# Fitting a minibinder to the helices of FlgN

The surface covered by this 63-residue minibinder lies mainly along two helical stretches of FlgN, a flagellar biosynthesis protein from Pseudomonas. One mixes leucines with charged side chains, while the other presents a row of valines and leucines. All structures and binding outcomes described here came from computation, and none was measured.

The target sequence: MPNATLLDITRHDIDLSEQLLALIEQEFQALSERQLERLESLLDTKQILLKQLDQHAQQRTALLQAHGLQVDLQGLQAYASRQPDGEELLAASNQLAQLMEQCKIRNVRNGQIIQANRFVVGKLLNVLQGTSAPTLYNRRGSQTGGGYQRPLSSA

The starting binder, with two helices joined by a loop: MIIFESEEDKKKEKERYKKIMEMYDLQNFFNNYLNGDDEDLDDISDEEFEEKAKRLKELLKSI

This is the structural model for those sequences.
């Protein structure tokens, strides 16, 4: 009876994770080039991939729990030792873990672009605070009691 | 490991992306204003300028 084995699920997750990694690279390019419409489309696809991966993760957890095994590497190793495809399962699981780590690292890089941009935004806001709307000098006479400075100096 | 999100978490992620995109739009607006690249921006009202700057500050805090 052909049923989806844990190995089949893990190999499917490898494919999904490779798609996710490629999508995270496209996200990087879209962030770098400010392709805002593309970013929205990529988010929708990303959420579909993540949902499938989560469903499979829940299936793995349920399988290990149903066998009275720890939900961790030790439990997986114990399960694999009972299976004819156990060696392949462990190799695929390691490959999946490596792909997931790559996705995490690349996602952190994308987050770093956003964080770096927040620094740029902070600098921009400081400049704008000193530049005030065009009538700043018309209002400057009462802004400081002594040592009134041009728009940028109180910062 | 991937930690998956509820339908509420998916909604929050979409909102986060929209805020990032809005932040980029406001950055472009102010960069063009400061560089003088768009003469139409020379005519913006004090109110519009302050509203956009306030919104950019809000986005910076929320992202």
């Amino acid at each position: 009876m052909p049923n989806a084995t844990l190995l089949d699920i893990t190999r499917h997750d490898i494919d999904l994770s490779e798609q996710l990694l490629a999508l995270i690279e496209q996200e990087f390019q879209a962030l770098s080039e400010r392709q805002l419409e593309r970013l929205e489309s990529l988010l929708d696809t990303k959420q579909i991939l993540l949902k499938q991966l989560d469903q499979h993760a829940q299936q793995r957890t349920a399988l290990l729990q149903a066998h009275g095994l720890q939900v961790d590497l030790q439990g997986l190793q114990a399960y694999a030792s009972r299976q004819p495809d156990g060696e392949e399962l462990l190799a695929a699981s390691n490959q999946l873990a490596q792909l997931m780590e790559q996705c995490k690292i690349r996602n952190v890089r994308n987050g770093q672009i956003i964080q770096a941009n927040r620094f740029v935004v902070g600098k921009l806001l400081n400049v704008l605070q000193g530049t005030s709307a065009p009538t700043l000098y018309n209002r400057r006479g009462s802004q400081t009691g002594g040592g009134y400075q041009r728009p940028l100096s109180s910062a | 490991m991937i930690i998956f999100e509820s339908e509420e978490d998916k909604k929050k992620e979409k909102e986060r992306y929209k805020k990032i995109m809005e932040m980029y739009d406001l950055q472009n607006f102010f960069n063009n204003y400061l560089n003088g690249d768009d003469e139409d921006l020379d005519d913006i009202s004090d109110e519009e300028f302050e509203e956009k700057a306030k919104r950019l500050k809000e986005l910076l805090k929320s992202i």

Each round mutated the parent, meaning the best design so far. Residues belong to the binder unless marked as FlgN's or the target's.

## Round 1: Y17R+F30E+Y33I+L60F

In the first helix, Y17 hydrogen-bonded to target E27 and touched target L39 and L43, F30 covered target L124 and L128, and Y33 grazed target P134. In the second, L60 met target R118 and V121.

The variant ranked much worse and could not be placed reliably. Putting charges in place of two aromatic rings that faced leucines probably hurt, though no mutation was tested alone.

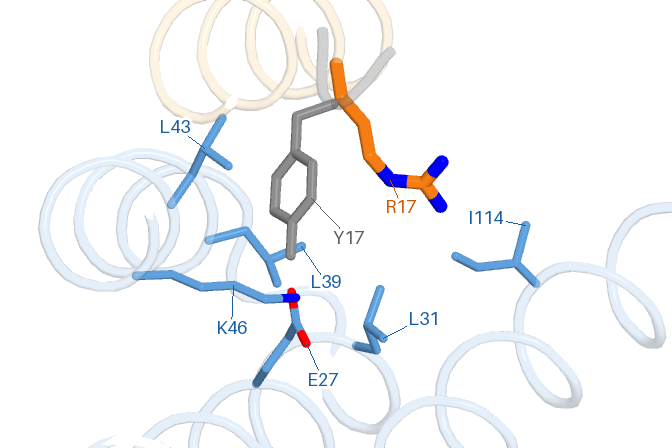
Y17R overlaid on the parent's pose, with the old side chain gray, the new one orange, and target residues including E27, L39 and L43 blue. Here and below, any dashes link polar atoms that lie close in one sampled model; the text follows the consensus of the predictions, so the two can differ.

## Round 2: M23F

M23, in the first helix, rested against target V121. Phenylalanine was predicted to impair binding. The binder adopted a different pose, with F23 only brushing target L39, suggesting that the rigid ring did not fit where flexible methionine had.

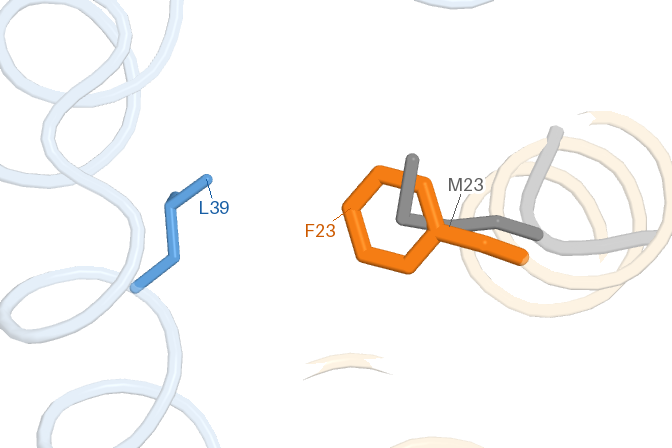
M23F near target L39, with the parent overlaid on the new pose.

## Round 3: Q27K

One turn along, Q27 hydrogen-bonded to target N117 and contacted target V121 and L124. Lysine ranked better and was carried forward.

In a shifted pose, K27 kept the hydrogen bond and lay against target V120 and V121, while E5, K10 and K14 gained contacts. Lysine's long stem and charged tip may suit this boundary between greasy and polar surface.

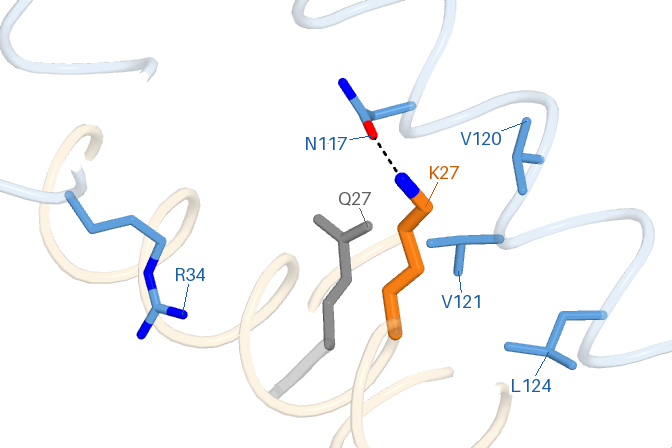
Q27K among target N117, V120, V121 and L124.

## Round 4: K18R+Y24M

In the first helix, K18 touched target L36, and Y24 lay against target R34 and N117. The pair was expected to enhance affinity, and both joined the parent.

R18 retained its neighbor and added a salt bridge to target E40, while M24 kept tyrosine's partners. The bridge is a plausible explanation, but the two contributions were not separated.

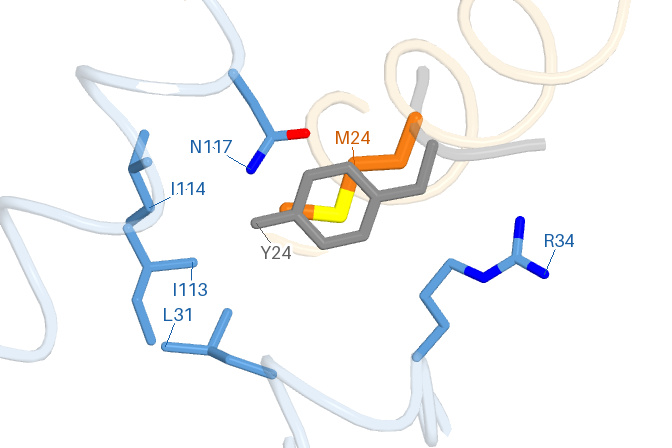
Y24M beside target L31, R34 and N117.

## Round 5: M21F+N28D+N31I+D43N

M21 sat against target L31, R34 and L36. N28 scarcely reached target R34, N31 skimmed target L124, and loop residue D43 had no stable partner. This combination was predicted to bind better and became the parent.

F21 extended methionine's contacts to target Q35 and L39, D28 formed a salt bridge with target R34, and I31 settled onto target L124. N43 stayed unengaged. Broader hydrophobic coverage and charge pairing may both have helped.

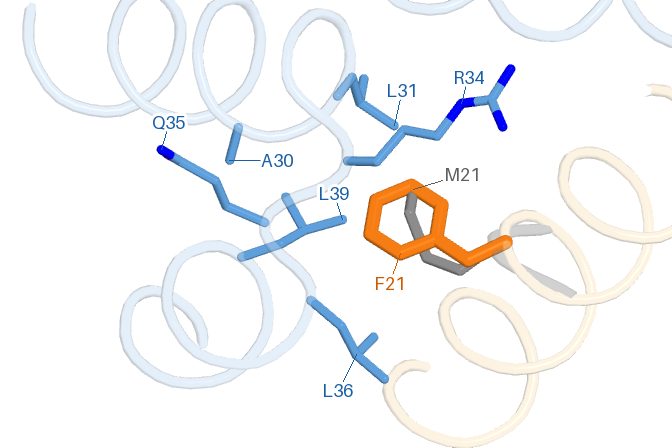
M21F with target L31, R34, Q35, L36 and L39.

## Round 6: L56E

L56, in the second helix, nestled against target V121 and L125. Glutamate was predicted to impair binding severely, and no dependable bound arrangement emerged. The likely cause was the cost of pulling a charged group out of water and onto hydrocarbon side chains.

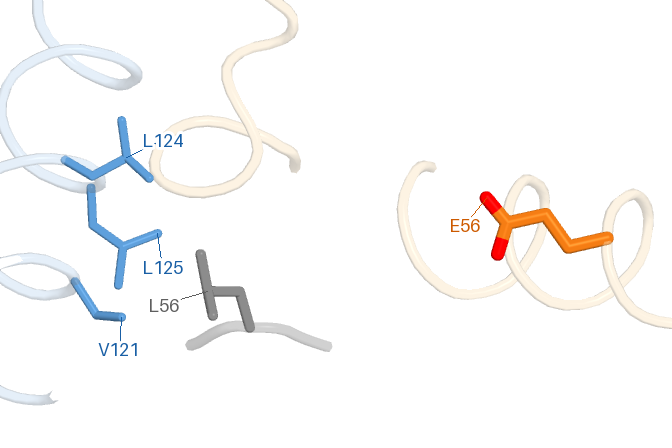
L56E overlaid on the parent's pose, near target V121, L124 and L125.

## Round 7: F4H

Near the N-terminus, F4 touched target Q47 and made a backbone hydrogen bond to it. Histidine ranked about the same, so the parent stayed. H4 held no lasting contact, implying that this attachment contributed little.

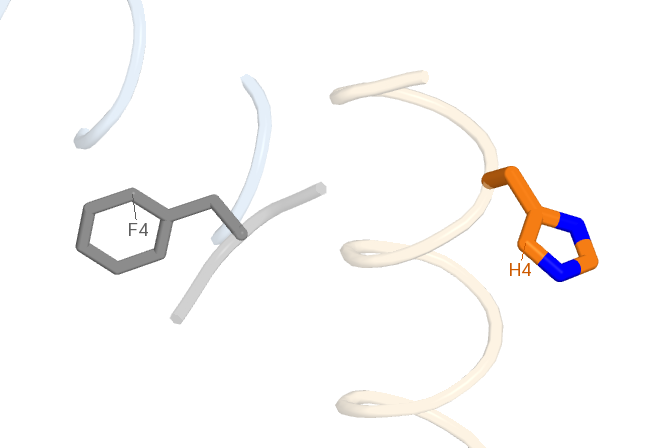
F4H, with the parent overlaid on the new pose and no target residue close enough to draw.

## Round 8: F49R

F49, in the second helix, leaned on target L128. Arginine left predicted binding essentially unchanged and was not kept. The pose shifted and R49 found no regular partner, so the ring appeared dispensable.

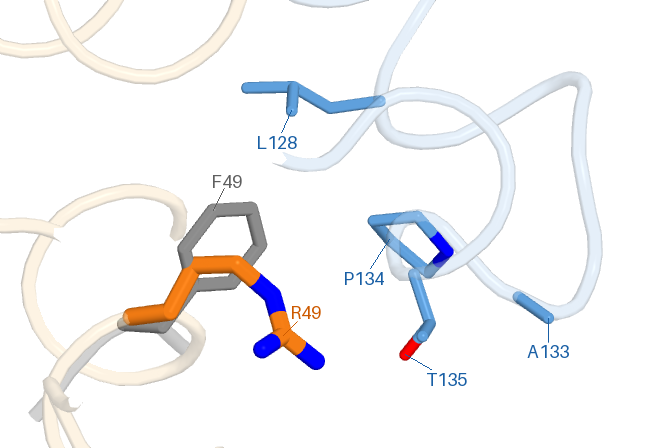
F49R near target L128, A133, P134 and T135.

## Round 9: M24V+F49T+K57Y+I63E

M24 contacted target R34 and N117, F49 met target L128, and K57 lay on target L125. Terminal I63 grazed target I114 and R118. Together, the mutations were expected to reduce affinity sharply.

The pose shifted, and both V24 and M23 lost target N117. T49 disengaged, Y57 kept lysine's contact, and E63 brushed target R118. Short, branched valine is one suspect, since it reaches less far and favors helices less than methionine.

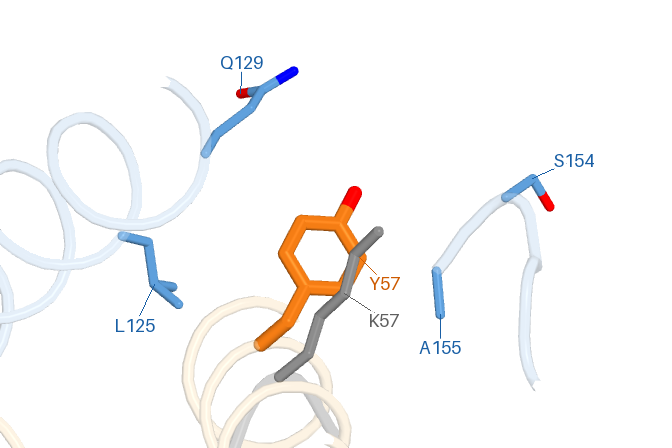
K57Y beside target L125 and Q129.

## Round 10: K27L

K27 lay across target V120 and V121, close to the positive charge of target R34. Leucine ranked worse.

L27 kept both valine contacts and removed the like-charge pairing, so local contacts do not explain the result. Farther away, K10 and K14 lost their hold on target L43, which may have mattered.

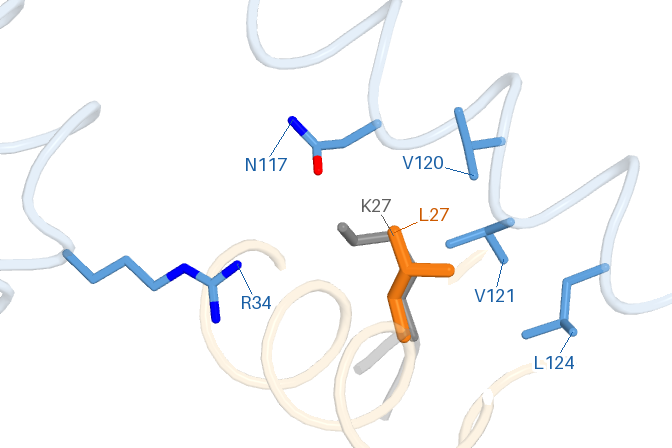
K27L among target R34, V120 and V121.

## Round 11: K57F

K57 rested on target L125 from the second helix. With phenylalanine, the design was predicted to bind about as well, and lysine stayed. F57 touched the same leucine, apparently offering little beyond lysine's hydrocarbon stem.

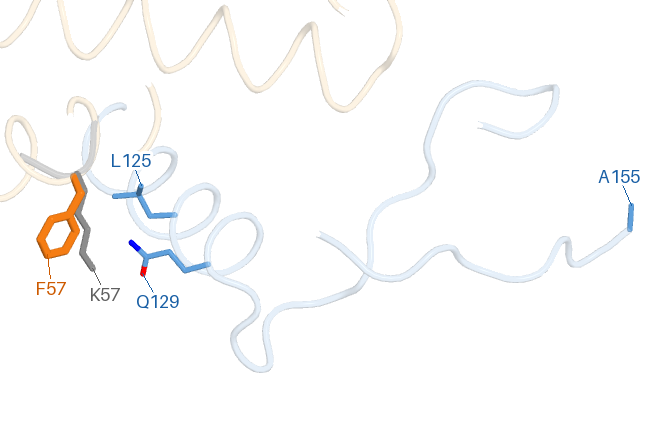
K57F with target L125, Q129 and A155.

## Round 12: K57N

The same lysine on target L125 next became a short, neutral asparagine. The ranking hardly moved, and the parent was retained. N57 also reached that leucine, suggesting that neither length nor charge was important here.

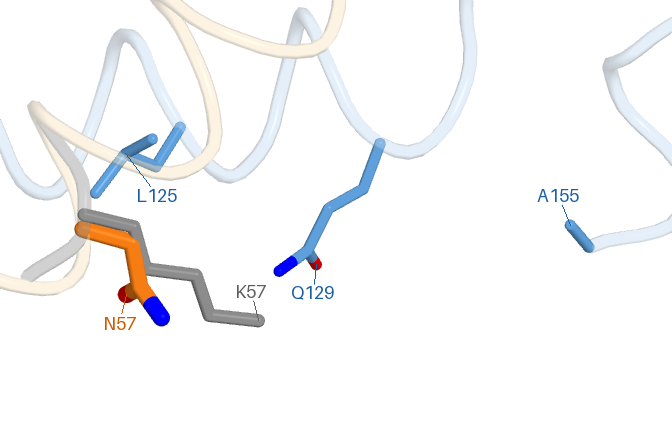
K57N with target L125, Q129 and A155.

## Round 13: A53Y

A53, in the second helix, made only glancing contact with target L125. Tyrosine was expected to leave affinity much the same and was not adopted.

Y53 covered target L125 and L128, but Y33 and D42 lost interactions with target R139. The gains and losses may have cancelled.

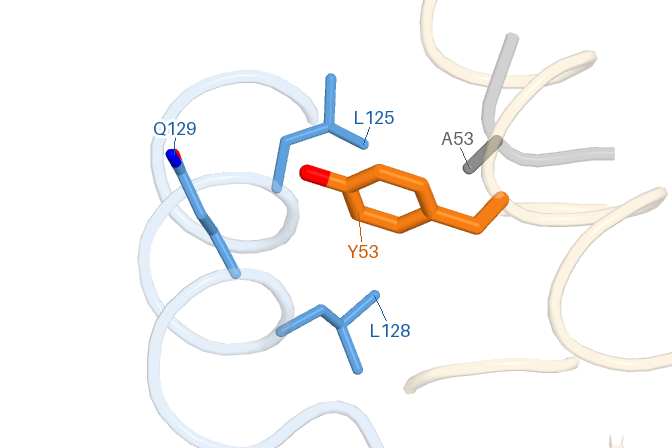
A53Y near target L125, L128 and Q129.

## Round 14: M23L+G36L+F49S+E50V

M23 touched target N117, R118 and V121, and F49 met target L128. Loop residue G36 skimmed target R139, while E50 skimmed target A133 and P134. The variant was predicted to bind far worse.

L23 lost target R118, S49 and V50 made no persistent contacts, and L36 gained a backbone hydrogen bond to target R139. A poorer fit at position 23 or the loss of glycine's flexibility could be responsible.

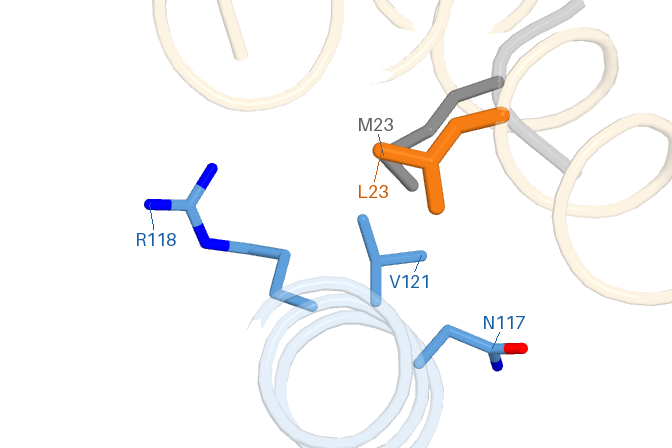
M23L against target N117, R118 and V121.

## Round 15: Y17L+D25P+F49L+L56V

Y17 lay on target L39, E40 and L43, and D25 formed a salt bridge with target R34. F49 touched target L128, and L56 met target V121 and L125.

This set ranked much worse, with no trustworthy placement on FlgN. Proline probably disrupted the first helix as well as removing a charge, and smaller side chains at 17 and 56 may have added to the damage.

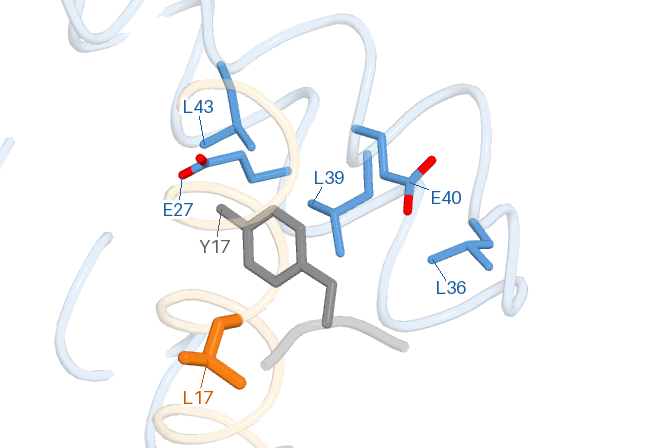
Y17L overlaid on the parent's pose, near target L39, E40 and L43.

## Round 16: E5K+K27Q

E5, in the N-terminal loop, lightly touched target Q47, while K27 contacted target V120 and V121. The pair was predicted to impair binding.

K5 had no stable partner, Q27 returned to target V121 and L124, and K10 and K14 again lost target L43. Rounds 3 and 10 point to the missing lysine at 27, although E5K may have contributed.

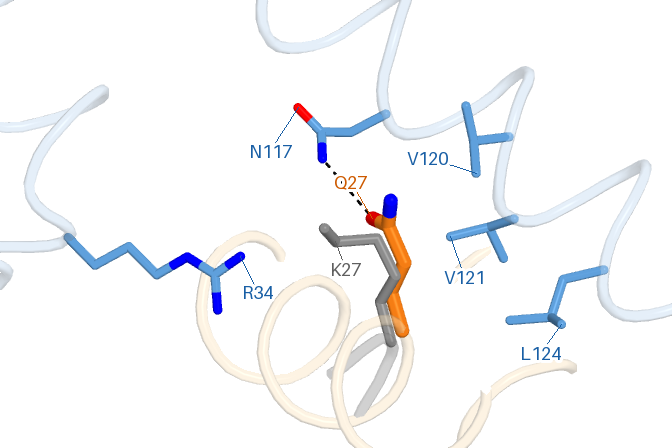
K27Q among target V120, V121 and L124.

## The resulting design

The best design was the parent from round 5, carrying K18R+M21F+Y24M+Q27K+N28D+N31I+D43N. It ranked far better than the start and had a confidently predicted interface.

Its sequence: MIIFESEEDKKKEKERYRKIFEMMDLKDFFINYLNGDDEDLDNISDEEFEEKAKRLKELLKSI

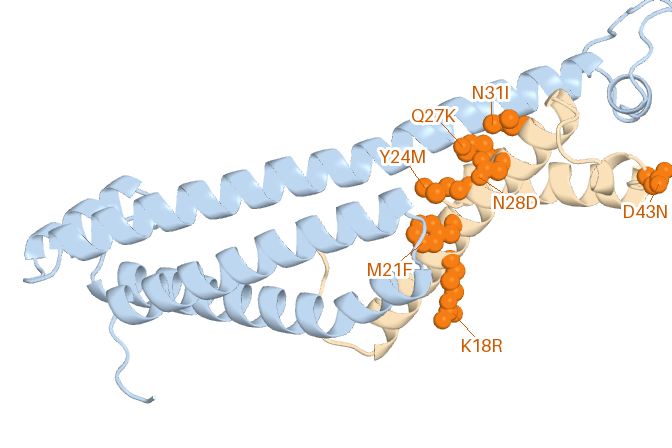
The whole complex, with FlgN pale blue, the binder pale orange, and side chains changed from the start as orange spheres.

## What FlgN wants from a binder

The predictions favored hydrophobic coverage of both target stretches. Aromatic Y17 and F21 covered the leucines from target L31 to L43, while M23, F30, I31, L34, L56 and L60 lined the strip from target V121 to L128. Flexible methionines appeared to suit positions 23 and 24.

Around that core, the favored design paired R18 with target E40, and D25 and D28 with target R34. Lysine was preferred at 27, the only gain traced to a single mutation. Positions 4, 49, 53 and 57 tolerated the single substitutions tried, without benefit.

The predictions argued against glutamate at 56, an aromatic ring at 23, and replacing K27. Less certainly, because these changes came in groups, they also discouraged charges at 17 and 30, valine at 24, and proline within the first helix.